The target is a PTS EIIA type-2 domain-containing protein from Silvanigrellaceae.

Target sequence: MTIQIIRNLIKNQSASLFLESDSKENILKEIAEKISVSKKNHDKVEIFTGLKERETKASTGVEFGIAIPHTFISKINETELFLFLSKKGVEFDSFDHEPTKLFFVILSPKYPKTPKISKLNIMANICRSMRIETLRKRILSANNLEEILLYLENS

Starting nanobody, numbered sequentially along the chain: QVQLVESGGGMVQPGGSLRLSCAASGFTSITFGMSWVRRAPGKGPEWVSTILLLSGRKSYADSVKGRFTISRDNAKNTLYLQMNSLKPEDTALYYCATGFGPSVDGFDHWGQGTQVTVSS

This is the structural model for those sequences.
């Protein structure tokens, strides 16, 4: 069930999967740009500023090459999840001091209406899924989003 | 919604021990990292310990290393802090929170806290 939620949230992602930036700030800019190009009502300055401000409070780089950048934005009604890969990895101030290669980006509605799926619920589902070592490794080595969706479906 | 409820605080003599618990409820809501943070009278929050939930790695502030042990029971969805060799300086309100320390500024969810008083 946990994996189905992640799959359902990213299955229609049109934003390009791969990131090329080599620094923490530039990769957040690239993420914001890719999201804003892919979706109406997604302002890249709002996204970048929100992600950066959250990162300055404490890094969202966790373990095993995973980071979970997240922020609140206007003009959306439901929590959104995007997935990106950096093949070479980037220094992201992770807790285990390893480069980050897999980015789960969560955008939450700014307004007080409660979305169907909360940010914390999404984060908990990602954590449970990423404990599955074979799934994590397959996603890290995927060549496109379609392969990732297949791995999530078959897990 | 996620709720974090601490318990196990109380009064204890210097050198004594206490075990704090943090019960998490809601959707299976303990995420990538859980921490203990304390606030002594008249002071700001001080990070105490973190457990990472993917690896199980634990980390501690220098002031508590060797005396405190963080642990987690996944079946009970409960975080623990075993506190040994307690000192008057450990007197504080103890919180559990979602986050990785040592900076507490990015912690998203906090419990109400449980009071620990080491008499001196």
């Amino acid at each position: 069930m946990t994996i189905q939620i992640i799959r359902n949230l990213i299955k229609n992602q049109s934003a390009s999967l791969f990131l090329e930036s080599d620094s923490k700030e530039n990769i957040l800019k690239e993420i914001a740009e890719k999201i804003s190009v892919s979706k109406k009502n997604h302002d890249k300055v709002e996204i970048f500023t929100g992600l950066k401000e959250r990162e300055t409070k404490a890094s969202t780089g966790v373990e095993f090459g995973i980071a979970i950048p997240h922020t609140f934005i206007s003009k959306i009604n439901e929590t959104e999840l995007f997935l990106f890969l950096s093949k070479k990895g980037v220094e992201f101030d992770s807790f285990d001091h390893e480069p980050t290669k897999l980015f789960f980006v969560i955008l939450s509605p700014k307004y007080p209406k409660t979305p169907k799926i909360s940010k914390l619920n999404i984060m908990a589902n990602i954590c449970r899924s990423m404990r599955i070592e074979t799934l994590r490794k397959r996603i890290l080595s995927a060549n496109n989003l379609e392969e990732i969706l297949l791995y999530l479906e078959n897990s | 919604q996620v709720q974090l409820v601490e318990s196990g605080g109380g009064m204890v003599q210097p050198g004594g021990s206490l075990r704090l618990s943090c019960a998490a409820s809601g959707f299976t809501s303990i995420t990538f990292g859980m921490s203990w943070v304390r606030r002594a009278p008249g002071k700001g929050p001080e990070w105490v310990s973190t457990i990472l939930l993917l690896s199980g790695r634990k980390s501690y502030a220098d002031s508590v290393k060797g005396r405190f042990t963080i642990s987690r029971d996944n079946a009970k969805n409960t975080l623990y802090l075993q506190m040994n060799s307690l000192k008057p300086e450990d007197t504080a309100l103890y919180y559990c929170a979602t986050g990785f320390g040592p900076s507490v500024d990015g912690f998203d969810h906090w419990g109400q806290g449980t009071q620990v008083t080491v008499s001196s």

Every structure and binding outcome here comes from computation, not experiment.

The first candidate is G106Q+D108A, in CDR3. The G106 backbone hydrogen-bonds to target R54, and D108 forms a salt bridge with target K119. The pair is predicted to destabilize the complex relative to the starting design, which remains the parent. No reliable pose emerges, but alanine cannot keep the salt bridge, and glutamine may restrict the loop.

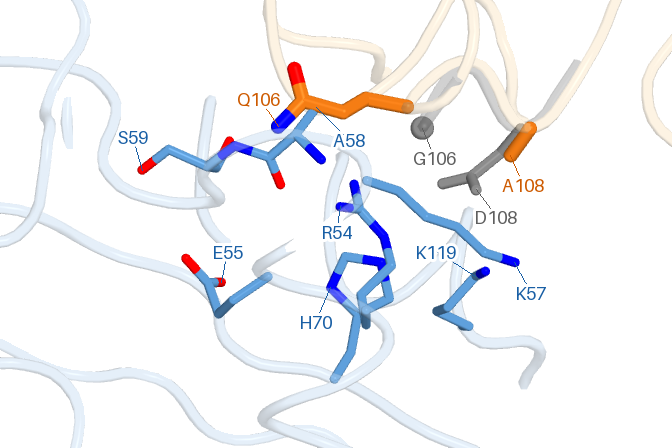
G106Q+D108A overlaid on the parent's pose near target R54 and K119, with old side chains gray, new ones orange and target residues blue. Dashes in these pictures mark polar contacts in a single prediction; a bond that most other predictions lack is treated as absent in the text.

Next is T31W+L54E. T31 in CDR1 touches target M123, while L54 in CDR2 nestles among target E63, F64, C127, M130 and R131. The predicted effect is strongly negative. The binder's placement is uncertain, though a carboxylate should fit poorly in a greasy site beside target E63, and tryptophan may be too bulky.

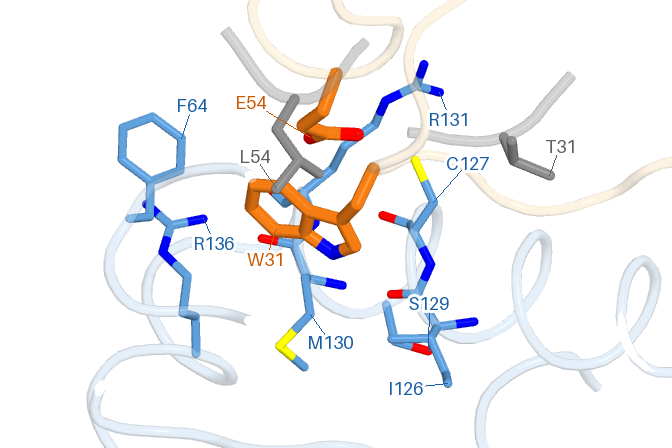
T31W+L54E overlaid on the parent's pose near target F64, C127 and M130.

L54V+S59T shortens that same leucine and alters S59, which grazes target F95. This is predicted to be very damaging. There is no dependable pose to inspect, but valine may not reach far enough into the patch.

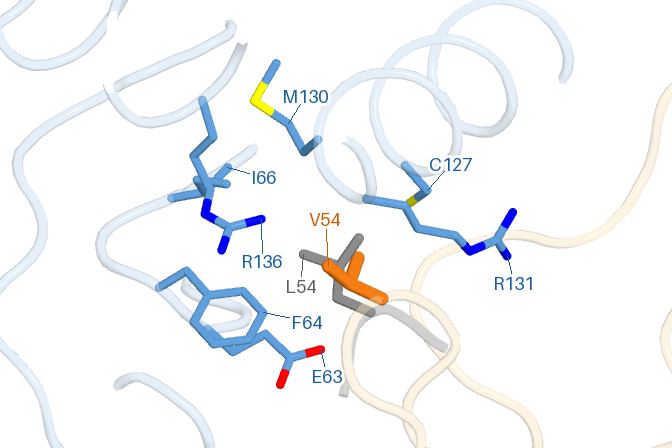
L54V beside target E63, F64 and M130.

F27Y+L54P changes the leucine along with CDR1's F27, which rests against target N121. The candidate is predicted to destabilize the complex. Its geometry is unresolved, although proline lacks an amide hydrogen and could disrupt the backbone hydrogen bond from L54 to target E63.

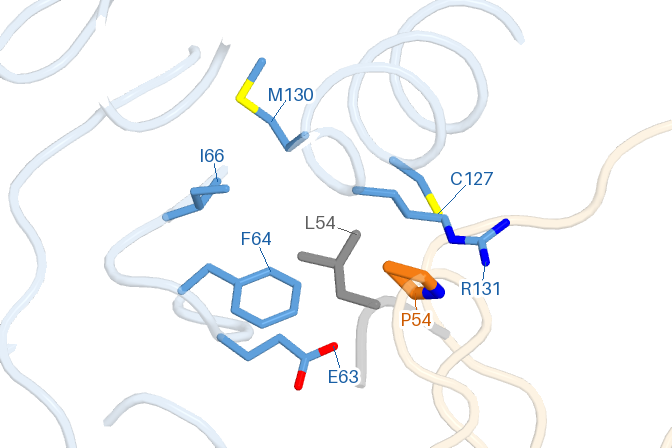
L54P near target E63, F64 and C127.

In T31D+D105E, the outgoing threonine contacts target M123, and CDR3's D105 only brushes target K57. The predicted effect is positive, and this becomes the parent. D31 sits against target A124 and forms salt bridges with target R128 and R131, while the longer E105 reaches target K57. Both put acid beside basic residues, so either could contribute.

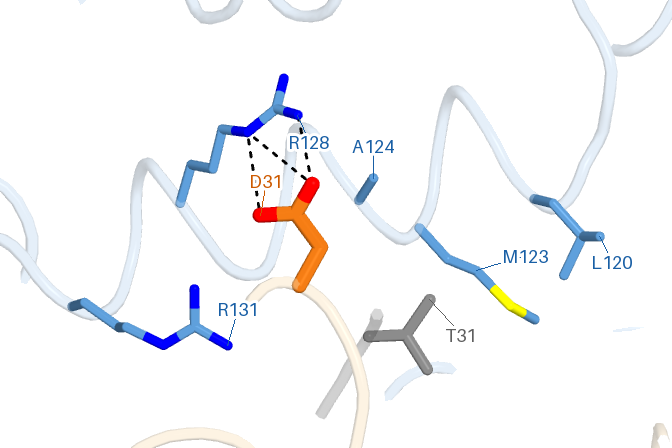
T31D with target A124, R128 and R131.

L52F+L54T+S103M follows. L52 in CDR2 leans on target E63, L54 fills its hydrophobic patch, and S103 in CDR3 skims target K57 and A58. The combination is predicted to destabilize the complex severely. No trustworthy pose results, but the smaller, more polar threonine is a plausible culprit.

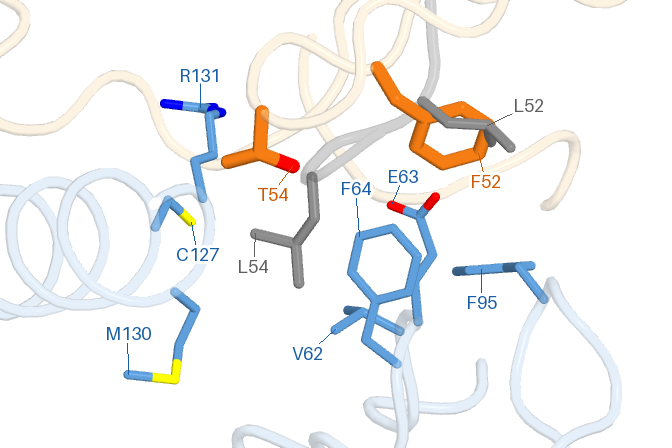
L52F+L54T overlaid on the parent's pose near target E63, F64 and F95.

L52S+S55T alters the neighbors of target E63: L52 lies against it, and S55 hydrogen-bonds to it through backbone and side chain. The pair is predicted to be damaging. Both new side chains bond to that glutamate, but binder positions 53 and 55 lose their backbone bonds to it. Threonine's branch may distort the turn.

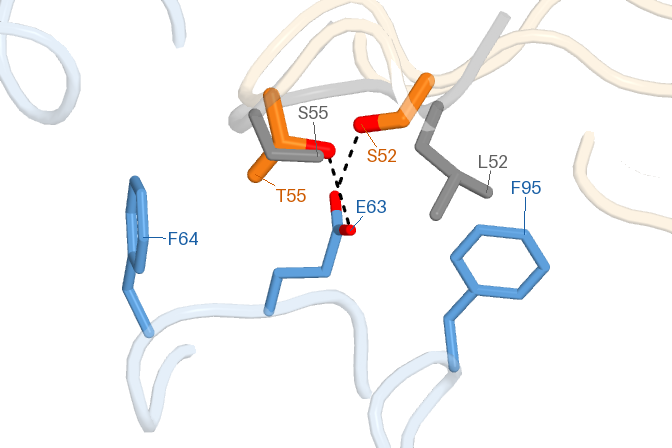
L52S+S55T beside target E63, F64 and F95.

D31R+H109D replaces the aspartate paired with target R128 and R131, plus a CDR3 histidine touching target L120. The predicted effect is sharply negative. The binder shifts, leaving R31 near the similarly charged target R54 and D109 without a steady partner, while binder F100 loses target I68, H70 and M123. Charge reversal may drive CDR1 away from its former partners.

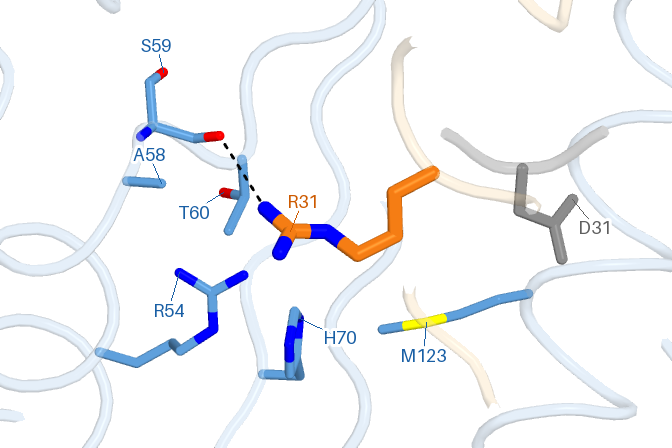
D31R near target R54 and H70, with the parent overlaid on the new pose.

In I30D+F100D, CDR1's I30 has a backbone hydrogen bond to target R131, and CDR3's F100 lies among target T60, V62, I68, H70, F95 and M123. This is predicted to destabilize the complex. D30 keeps the bond, but D100 hardly reaches target V62 and F95, and binder D31 loses its bridge to target R131. Emptying a largely nonpolar pocket probably contributes.

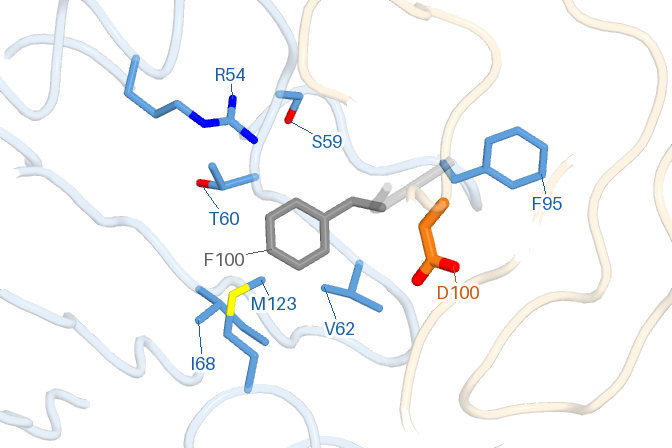
F100D among target V62, I68, F95 and M123.

F32W+F100V changes that pocket-filling ring together with CDR1's F32, which contacts target L120 and A124. It is predicted to be highly damaging. The pose moves, W32 meets target M123, and V100 makes no lasting contact. Valine seems too small to anchor the loop, though the larger tryptophan may also displace it.

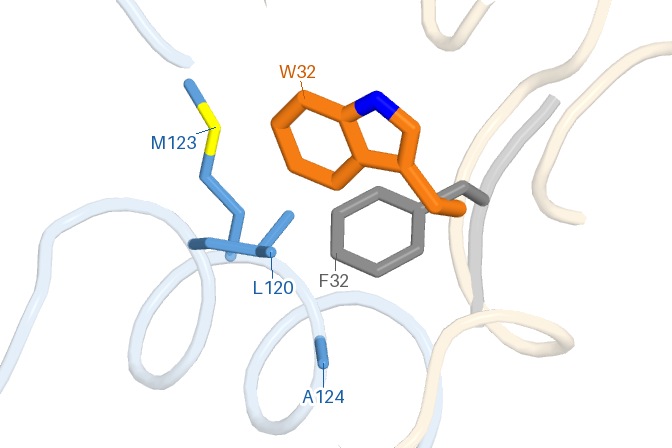
F32W near target L120, M123 and A124.

Next comes L53Q+P102M. L53 in CDR2 touches target V62 and C127, with backbone bonds to target E63 and R131, and P102 in CDR3 rests on target F95. The pair is predicted to stabilize the complex greatly and is carried forward. The new residues keep these contacts except the bond to target E63, and binder I30 now lies against target R131. Such small differences do not explain the size of the gain.

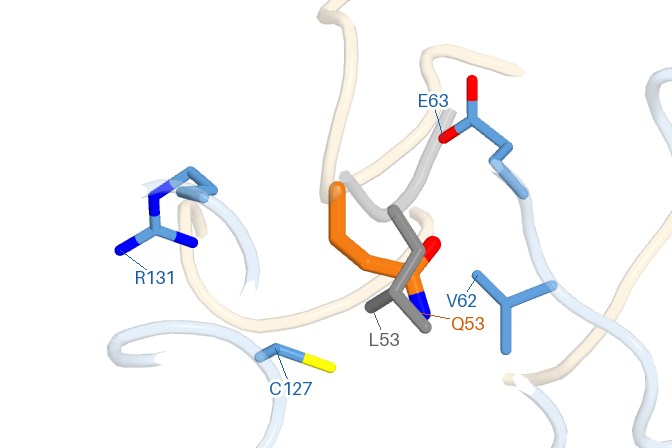
L53Q with target V62, E63, C127 and R131.

I30R+D31N changes I30, which lies against target R131, and D31, which bridges to target R128 and R131. It is predicted to be tolerated, with essentially no change, so the parent stays. R30 keeps the backbone bond and packing despite the like charge, and N31 hydrogen-bonds to target R131. A neutral polar contact can apparently stand in for the salt bridges here.

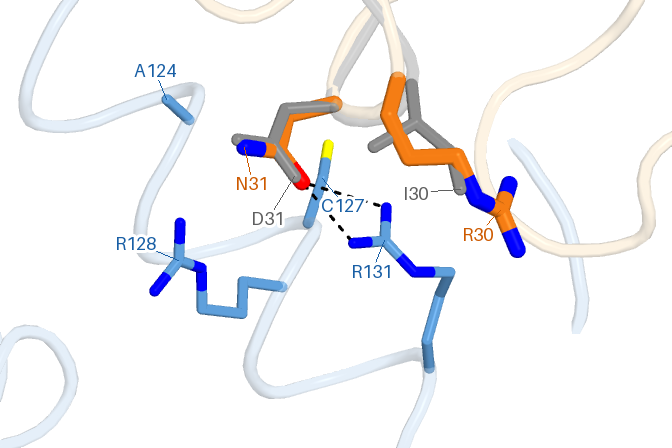
I30R+D31N beside target A124, R128 and R131.

L54H+S55K+M102V replaces the CDR2 residues gripping target E63 and F64, along with the methionine on target F95. The predicted effect is strongly negative. Without a credible pose the cause is uncertain, but it removes both leucine's nonpolar fit and serine's hydroxyl.

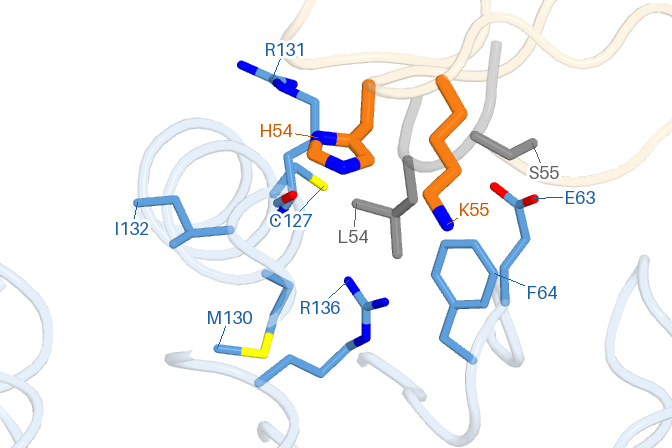
L54H+S55K overlaid on the parent's pose near target E63, F64 and M130.

In S59V+F100Q, the serine contacts target F95, and the phenylalanine occupies the pocket around target V62, I68 and M123. This is predicted to be damaging. V59 retains its contact, whereas Q100 trades the ring's packing for a hydrogen bond to the backbone of target V62, probably a poor exchange.

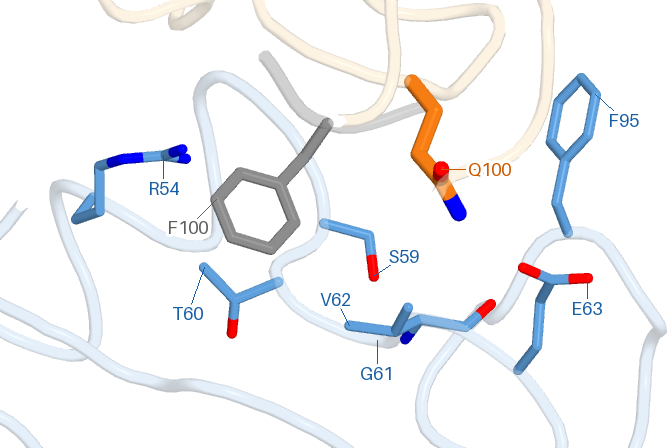
F100Q near target T60, G61 and V62.

I30H+F32W alters I30, against target R131, and F32, against target L120 and A124. The pair is predicted to destabilize the complex. H30 preserves the old contacts, while W32 swaps target A124 for M123. That hints at an oversized ring, although neither replacement is tested alone.

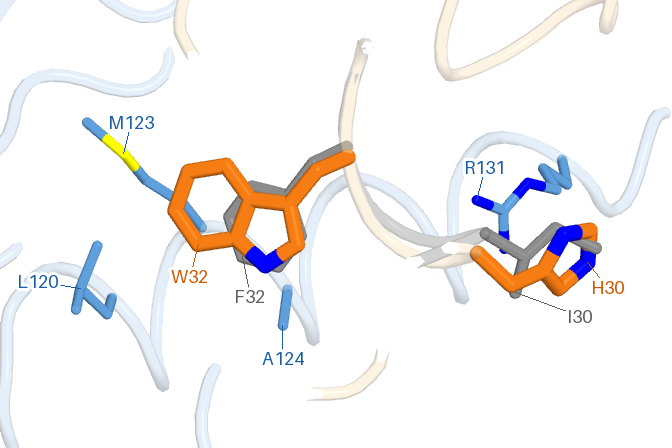
I30H+F32W with target L120, M123, A124 and R131.

I30R+L52S+V104P spans all three loops. I30 contacts target R131, L52 touches target E63 and F95, and V104 has no steady partner. The set is predicted to be advantageous and becomes the parent. R30 keeps the existing contacts, S52 adds a hydrogen bond to target E63, and binder T50 and R57 settle against target F95. Serine may make room for them, and P104, still without a partner, may stiffen CDR3, but the credit cannot be divided.

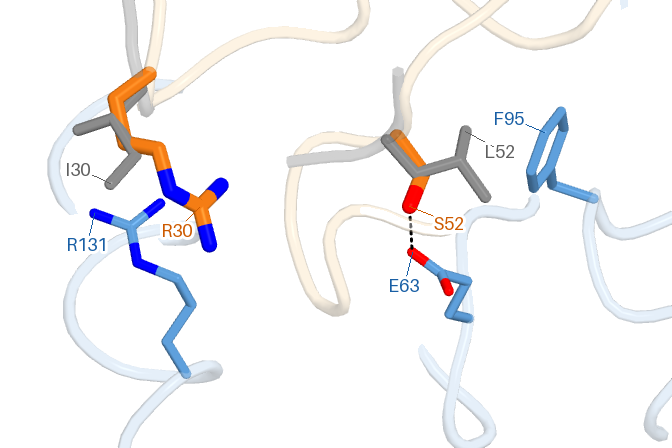
I30R+L52S with target E63, F95 and R131.

In S29F+S55T+F107L, only S55 has steady contacts, with target E63 and F64. S29 lies in CDR1 and F107 in CDR3. The predicted effect is neutral, and the parent is kept. T55 holds serine's contacts and F29 and L107 gain none, while binder L54 loses target M130 and its backbone bond to target E63. Threonine's added packing against that glutamate may compensate.

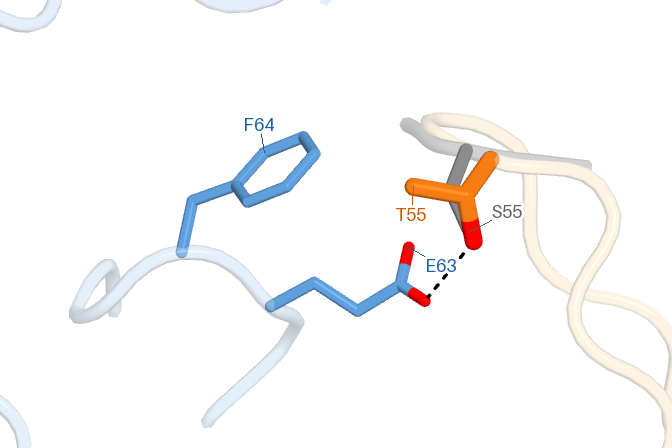
S55T beside target E63 and F64.

S29F+S55T again replaces the unengaged S29 and the S55 bonded to target E63, leaving F107 in place. It is predicted to be very damaging. Backbone bonds from binder positions 54 and 55 to target E63 disappear, as does that from Q53 to target R131, suggesting a loosened CDR2. Only F107L separates this from the previous candidate, so it appears to offset the harm, though no direct contact explains how.

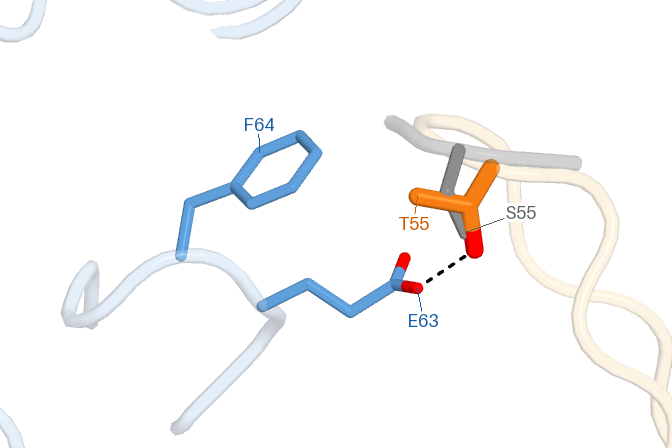
S55T with target E63 and F64.

The best design is therefore I30R+T31D+L52S+L53Q+P102M+V104P+D105E, which has a confidently modelled interface and is predicted to stabilize the complex greatly relative to the start.

Final sequence: QVQLVESGGGMVQPGGSLRLSCAASGFTSRDFGMSWVRRAPGKGPEWVSTISQLSGRKSYADSVKGRFTISRDNAKNTLYLQMNSLKPEDTALYYCATGFGMSPEGFDHWGQGTQVTVSS

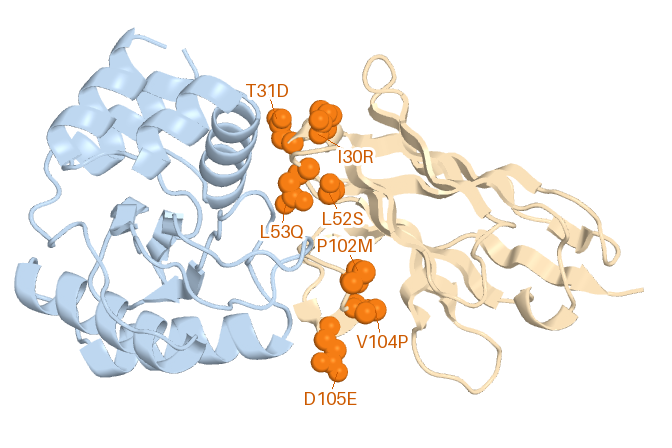
The final complex, with the target pale blue, the binder pale orange and side chains that differ from the start as orange spheres.

For this target, the predictions favor hydrophobic anchors in CDR2 and CDR3: leucine at binder position 54 against target V62, F64, C127 and M130, and phenylalanine at 100 against target T60, V62, I68, H70 and M123. Every candidate replacing either is predicted to be damaging, though always alongside other replacements.

Around those anchors, the predictions favor serines at binder positions 52 and 55 to hydrogen-bond with target E63, and aspartate, or possibly asparagine, at 31 facing target R128 and R131. Binder F32 covers target L120 and A124. Binder Q53 and M102, favored as a pair, meet the target at V62 and C127 and at F95, respectively. Position 30 is more permissive, probably because it bonds through its backbone.

The predictions argue against short, polar or charged substitutes for either anchor, tryptophan at 31 or 32, and arginine at 31. They also favor keeping G106 and D108, and suggest caution with threonine at 55, which may disturb the CDR2 backbone's hold on target E63.